# Fitting a minibinder to a Paenibacillus transposase

This site asks a binder to cover greasy helical surfaces while accommodating the serines, threonines and charged side chains around them. Burying nonpolar surface generally favors binding, but burying a polar group without a partner carries a cost. The target is an IS116/IS110/IS902 family transposase from Paenibacillus, possibly just one domain, and the binder has 67 residues. All structures and binding outcomes here are computed, with no experimental measurements behind them.

Target sequence: MANRETVTKRLNSAVNQIHRWVDIVFPELRQVFKILTCTSSIATLRLFPLPSDISQLNTEQVLAGWKQYVKRHAGVKRAELLITLAKSSVGTTQALHAYKLHLGQLLEEYDLASVSLNRLSMS

Starting binder: QFFLNFSDKQIDKLFEYFLKRFKGTKKEKELKKKQKSWERFKKTKATEEEYDSFVFKLIVFFLELLQ

Each variant mutates the reference, meaning the best binder so far. Mutated positions always belong to the binder.

## 1. Leu66→Val

How should Leu66→Val rank against the reference in binding?

Prediction: Level with the reference, which stays. Near the end of helix 3, Leu66 rests against target Leu117 and Leu120. The shorter valine leaves both and meets target Arg4, suggesting that leucine's contacts here are dispensable or offset by the new one.

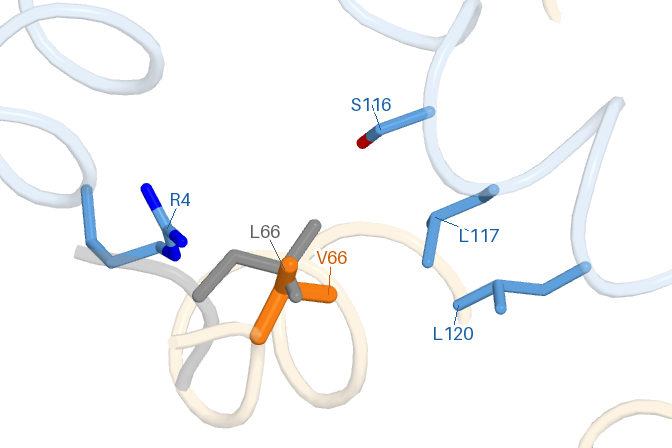
Leu66→Val beside target Arg4, Ser116, Leu117 and Leu120, with the old side chain gray, the new one orange and target residues blue. These views use one predicted model apiece and draw its polar contacts as dashes; the text goes by what most predictions agree on, which may be fewer bonds.

## 2. Phe18→Met + Tyr51→Phe

How does Phe18→Met + Tyr51→Phe stack up against the reference?

Prediction: Behind it. In helix 1, Phe18 touches target Leu117, whereas methionine finds no lasting partner. Position 51 in helix 3 still meets target Arg72 without its hydroxyl. Binder Leu66 also loses its contacts. Poorer nonpolar coverage is a plausible cause, though neither mutation is tested alone.

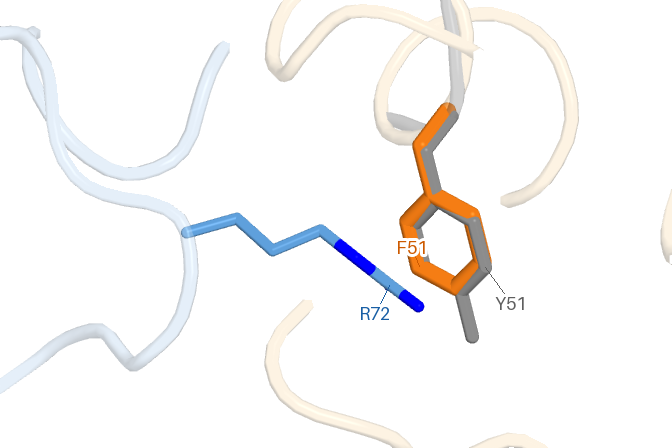
Tyr51→Phe beside target Arg72.

## 3. Gln1→His + Leu66→His

Does Gln1→His + Leu66→His lose or gain affinity?

Prediction: It gains affinity and becomes the reference. His1, in the N-terminal loop, keeps glutamine's contact with target Asn118, and His66 keeps leucine's with target Leu117 and Leu120. Histidine offers a flat ring with polar edges, but these unchanged partners neither explain the gain nor show which mutation supplies it.

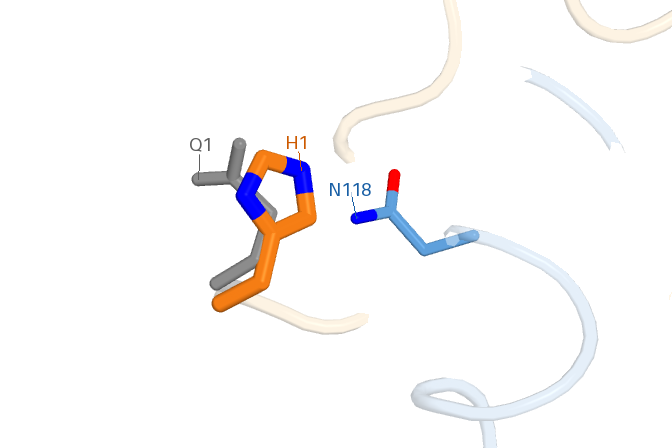
Gln1→His beside target Asn118.

## 4. Gln10→His + Val60→Trp

Does Gln10→His + Val60→Trp make the binder bind better?

Prediction: No, it binds far worse. Gln10 in helix 1 hydrogen-bonds to target Asn118 and Ser121; histidine merely touches Ser121. In helix 3, Val60 grazes target Thr8 and Leu11, while tryptophan presses against both and Asn12. Lost hydrogen bonds, added bulk or both may be responsible.

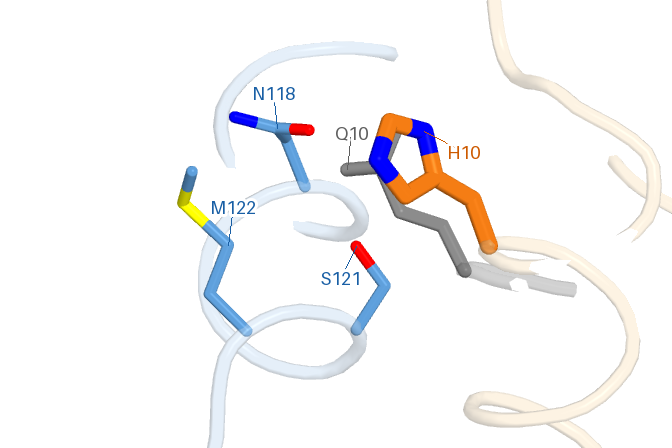
Gln10→His beside target Asn118, Ser121 and Met122.

## 5. His1→Asn

Would His1→Asn hurt binding?

Prediction: Yes, it is expected to hurt. Asparagine gives up histidine's contact with target Asn118 and only brushes target Asp111. Binder Gln10 also loses its hydrogen bond to Asn118. Both glutamine and histidine reach that residue from position 1, so asparagine may be too short.

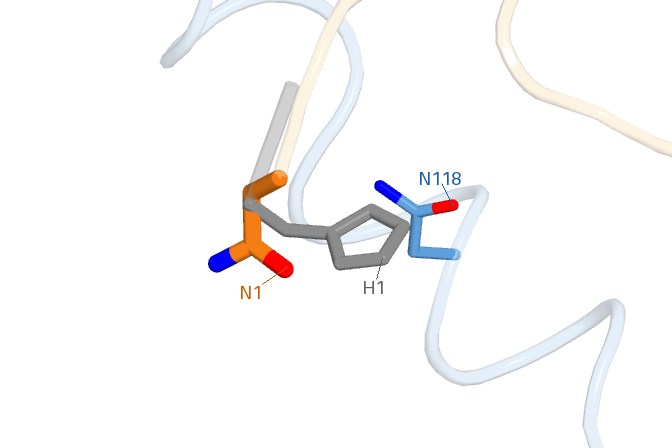
His1→Asn beside target Asn118.

## 6. Phe56→Ala

What is the expected binding outcome of Phe56→Ala?

Prediction: Likely greatly impaired. From helix 3, Phe56 lies against target Tyr110. With only a methyl group left, the binder has no reliably modelled placement. The ring probably fills space at the interface, and it may also support the binder's fold.

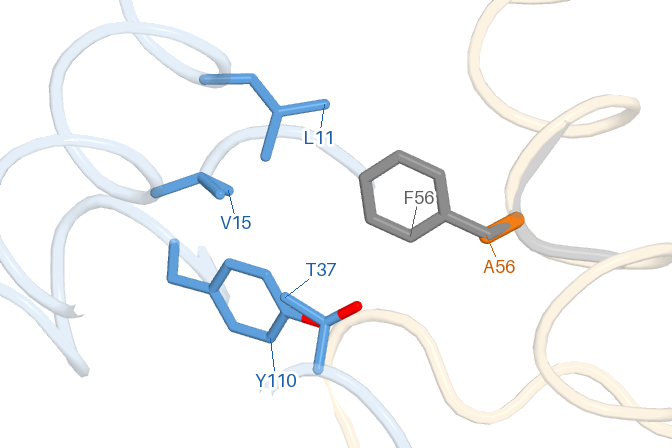
Phe56→Ala laid onto the earlier design's pose, beside target Leu11, Val15, Thr37 and Tyr110.

## 7. Phe2→Asn + Leu4→Phe

Where should Phe2→Asn + Leu4→Phe rank in binding?

Prediction: Far below the reference. In the N-terminal loop, Phe2 lies against target Arg46 and Tyr69, but asparagine keeps no steady contact. Position 4 moves from target Thr39 to Leu11, Tyr110, Ala113 and Ser114, the patch used by binder Phe3. Phe3 loses target Leu11 and its backbone hydrogen bond to Asp111, suggesting an unfavorable loop rearrangement.

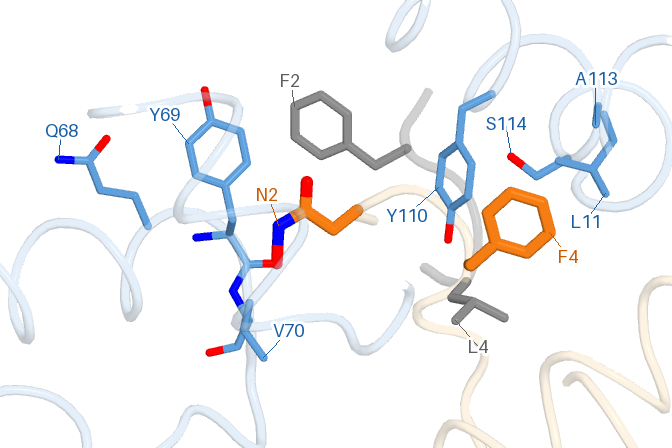
Phe2→Asn + Leu4→Phe with target Leu11, Tyr69, Tyr110, Ala113 and Ser114.

## 8. Leu14→Ala + Phe18→Leu

How does Leu14→Ala + Phe18→Leu compare with the reference on binding?

Prediction: Far behind it. Both original helix 1 side chains cover target Leu117 and Leu120, and Leu14 also meets Ser121. Shrinking them together leaves no dependable binding pose, probably because too little nonpolar bulk remains.

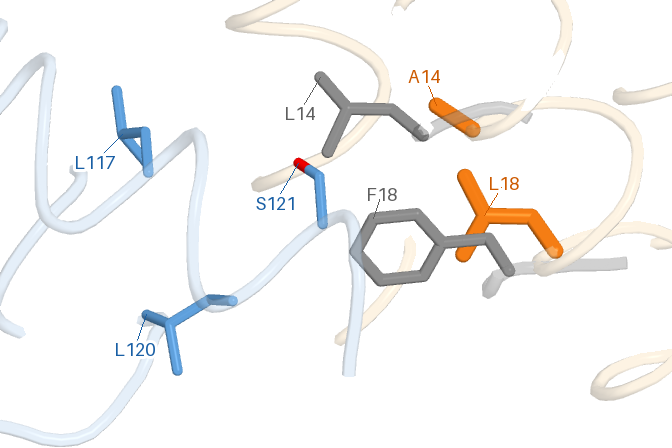
Leu14→Ala + Phe18→Leu beside target Leu117, Leu120 and Ser121.

## 9. Gln10→Trp

Is affinity lost or gained with Gln10→Trp?

Prediction: Much affinity is lost. Tryptophan touches target Leu117 and still hydrogen-bonds to Asn118, but abandons Ser121. Binder His1 and Phe3 also lose contacts. Since histidine likewise drops the Ser121 hydrogen bond, glutamine's slim, flexible amide seems better suited here than a ring.

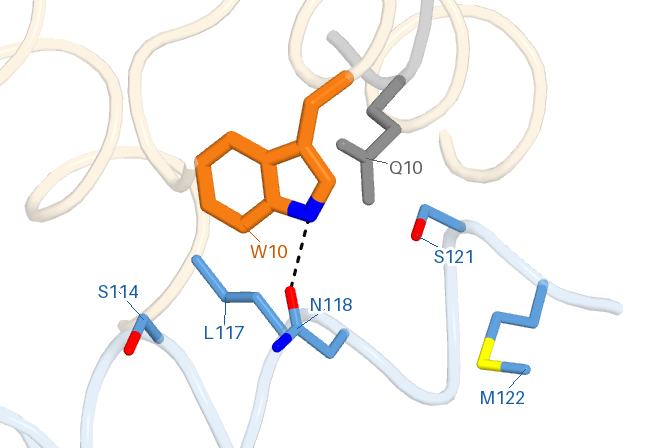
Gln10→Trp beside target Leu117, Asn118 and Ser121.

## 10. Phe6→Asn + Ala46→Gly

Does Phe6→Asn + Ala46→Gly improve binding?

Prediction: No, binding falls sharply, and no convincing pose emerges. Phe6, in the N-terminal loop, spans target Ser114, Leu117, Asn118 and Ser121, while Ala46, in the loop before helix 3, only grazes target Arg72. Losing the broad ring is the likelier cause, although glycine could also loosen its loop.

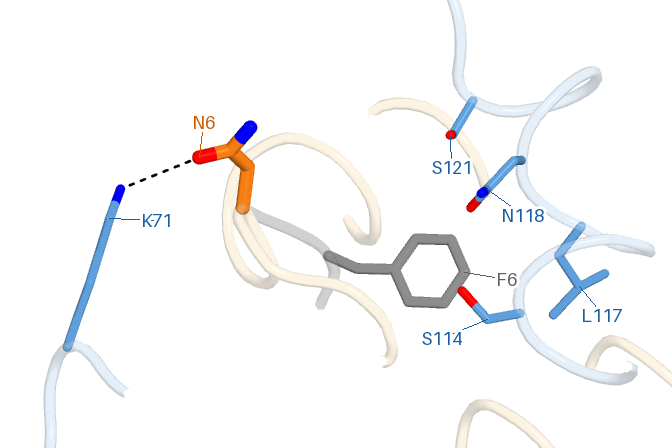
Phe6→Asn beside target Ser114, Leu117, Asn118 and Ser121.

## 11. Leu63→Glu

Would Leu63→Glu weaken the hold on the target?

Prediction: Yes, severely. Leu63 in helix 3 nestles against target Val7 and Leu117, whereas the glutamate variant cannot be placed with confidence. A carboxylate here would presumably shed water without gaining a polar partner from either side chain.

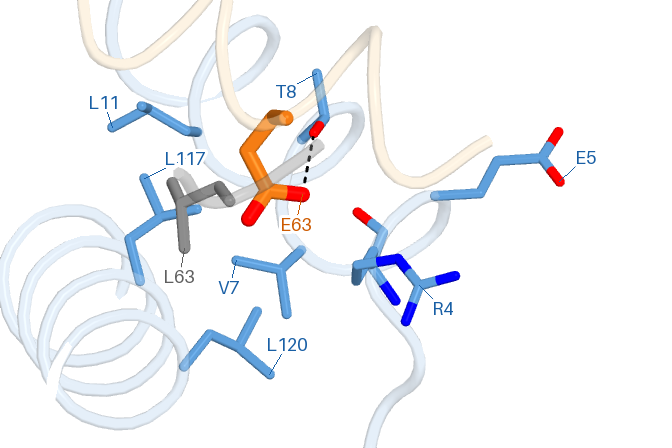
Leu63→Glu with target Val7, Leu11 and Leu117.

## 12. Phe3→Tyr + Leu63→Met

What binding outcome is expected for Phe3→Tyr + Leu63→Met?

Prediction: Likely much poorer than the reference. Phe3 sits against target Leu11, Tyr110, Ala113 and Ser114, with a backbone hydrogen bond to Asp111. Tyrosine only touches Asp111. Met63 keeps leucine's partners and spreads onto target Leu11, Ala113 and Ser114. The added hydroxyl may fit poorly, or methionine may crowd the ring out.

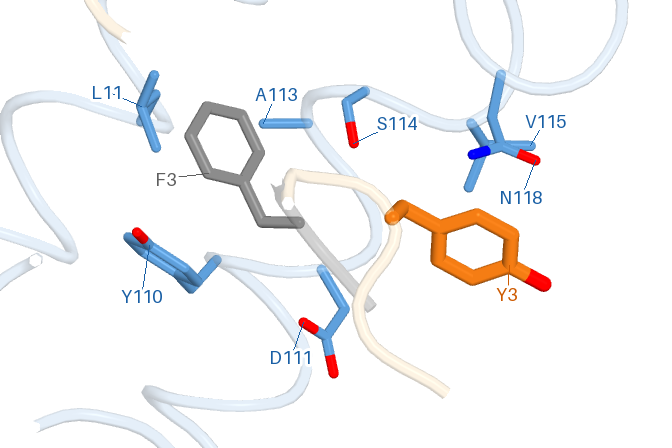
Phe3→Tyr beside target Leu11, Tyr110, Asp111, Ala113 and Ser114.

## 13. Tyr17→Leu

How should Tyr17→Leu be ranked for binding?

Prediction: Above the reference, which it replaces. This helix 1 position meets target Leu120 before and after. Binder His1 gains contact with target Ser114, and binder Phe56 with target Thr37, while binder Leu14 leaves target Leu117. Leucine favors helices and may fit more neatly, though its own contact does not explain the gain.

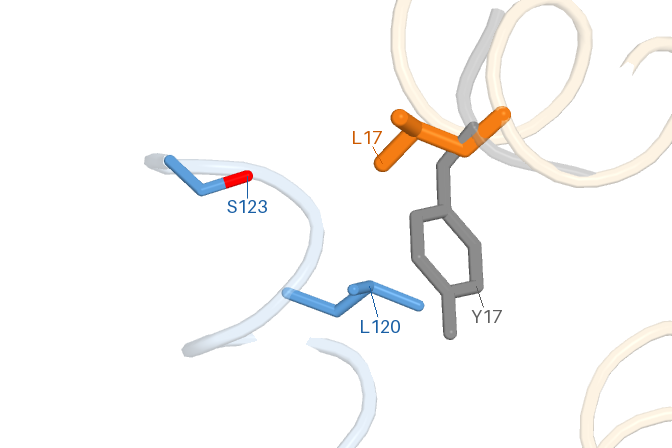
Tyr17→Leu beside target Leu120 and Ser123.

## 14. Phe6→Asp + Gln10→Glu

How does Phe6→Asp + Gln10→Glu measure up on binding?

Prediction: Far behind the reference, with no trustworthy pose. Phe6 covers target Ser114, Leu117 and Asn118, and Gln10 hydrogen-bonds to target Ser121. The mutations remove a ring and bring neighboring negative charges to an uncharged patch, and either could be costly.

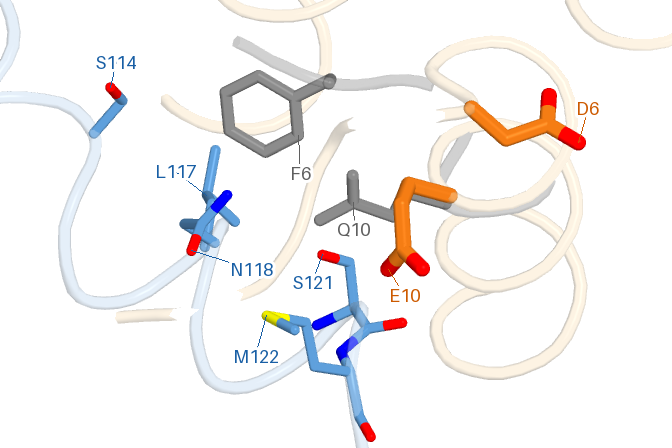
Phe6→Asp + Gln10→Glu laid onto the earlier design's pose, beside target Ser114, Leu117, Asn118 and Ser121.

## 15. His66→Lys

Does His66→Lys gain or lose affinity?

Prediction: It loses affinity. Lysine trades histidine's contact with target Leu117 for a hydrogen bond to Ser116, and binder Phe18 slips off target Leu120. Valine leaves Leu117 without a penalty relative to leucine, so lysine's charge or flexibility may matter more than that lost contact.

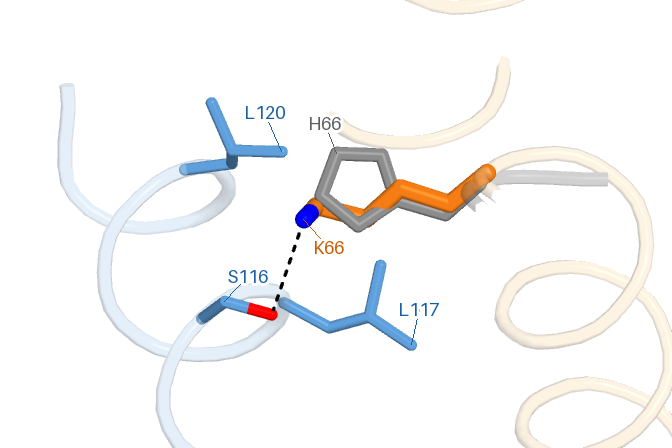
His66→Lys beside target Ser116, Leu117 and Leu120.

## 16. Leu17→Phe + Glu49→Asp

Does Leu17→Phe + Glu49→Asp strengthen binding?

Prediction: No, it binds much worse. Phe17 still touches target Leu120. In helix 3, Glu49 forms a salt bridge with target Arg78, touches Cys38 and hydrogen-bonds to the Lys34 backbone; the shorter aspartate keeps only the salt bridge. Binder His1 also loses target Ser114 and Val115. Reduced reach at 49 and a ring's return at 17 may both contribute.

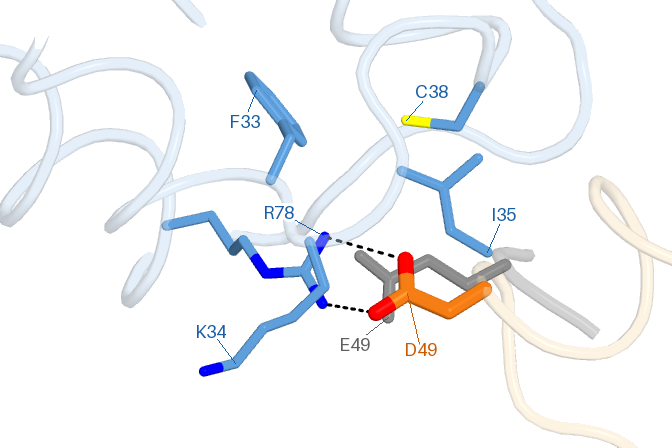
Glu49→Asp beside target Lys34, Cys38 and Arg78.

## 17. Glu49→Lys + Ile59→Thr

Would Glu49→Lys + Ile59→Thr harm binding?

Prediction: Yes, greatly, leaving no credible pose. Lysine replaces the acidic partner of target Arg78 with a like charge, which probably repels it. Ile59 in helix 3 only skims target Ser114 and Leu117, but polar threonine could disturb the binder's own packing, so the cause remains uncertain.

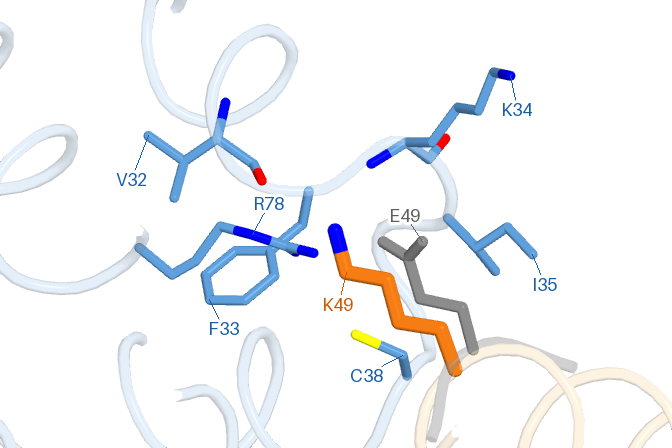
Glu49→Lys laid onto the earlier design's pose, beside target Lys34, Cys38 and Arg78.

## What this target wants

The best design is variant 13, carrying Gln1→His + Tyr17→Leu + Leu66→His. It is predicted to bind far better than the starting binder, with a confidently modelled interface.

Final binder: HFFLNFSDKQIDKLFELFLKRFKGTKKEKELKKKQKSWERFKKTKATEEEYDSFVFKLIVFFLELHQ

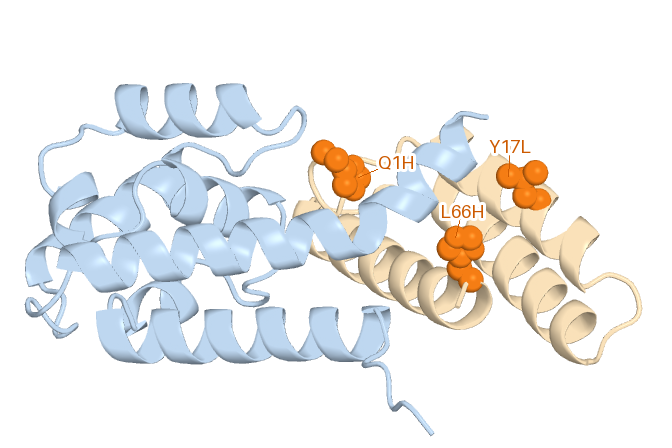
The whole final complex, with the target pale blue, the binder pale orange and side chains that differ from the start as orange spheres.

The predictions favor nonpolar coverage of target Leu117 and Leu120 by binder Phe6, Leu14, Leu17, Phe18 and Leu63. Binder Phe2, Phe3 and Phe56 add rings against target Tyr69 and Tyr110. Single mutations support a large ring at 56, an uncharged side chain at 63 and leucine over tyrosine at 17; the evidence for the others comes from paired changes.

Among polar contacts, the predictions favor binder Gln10 bonding to target Ser121, histidine over asparagine at 1 and histidine over lysine at 66. Paired changes also point to a full-length glutamate at 49, facing target Arg78. Binder Glu48 and Asp52 hydrogen-bond to target Ser40 and Thr39, respectively, but remain untested.

The predictions disfavor stripping away nonpolar bulk, putting charge against the target's leucines and reversing the charge opposite its Arg78. They also caution against larger side chains that gain contacts of their own while dislodging the binder's N-terminal loop.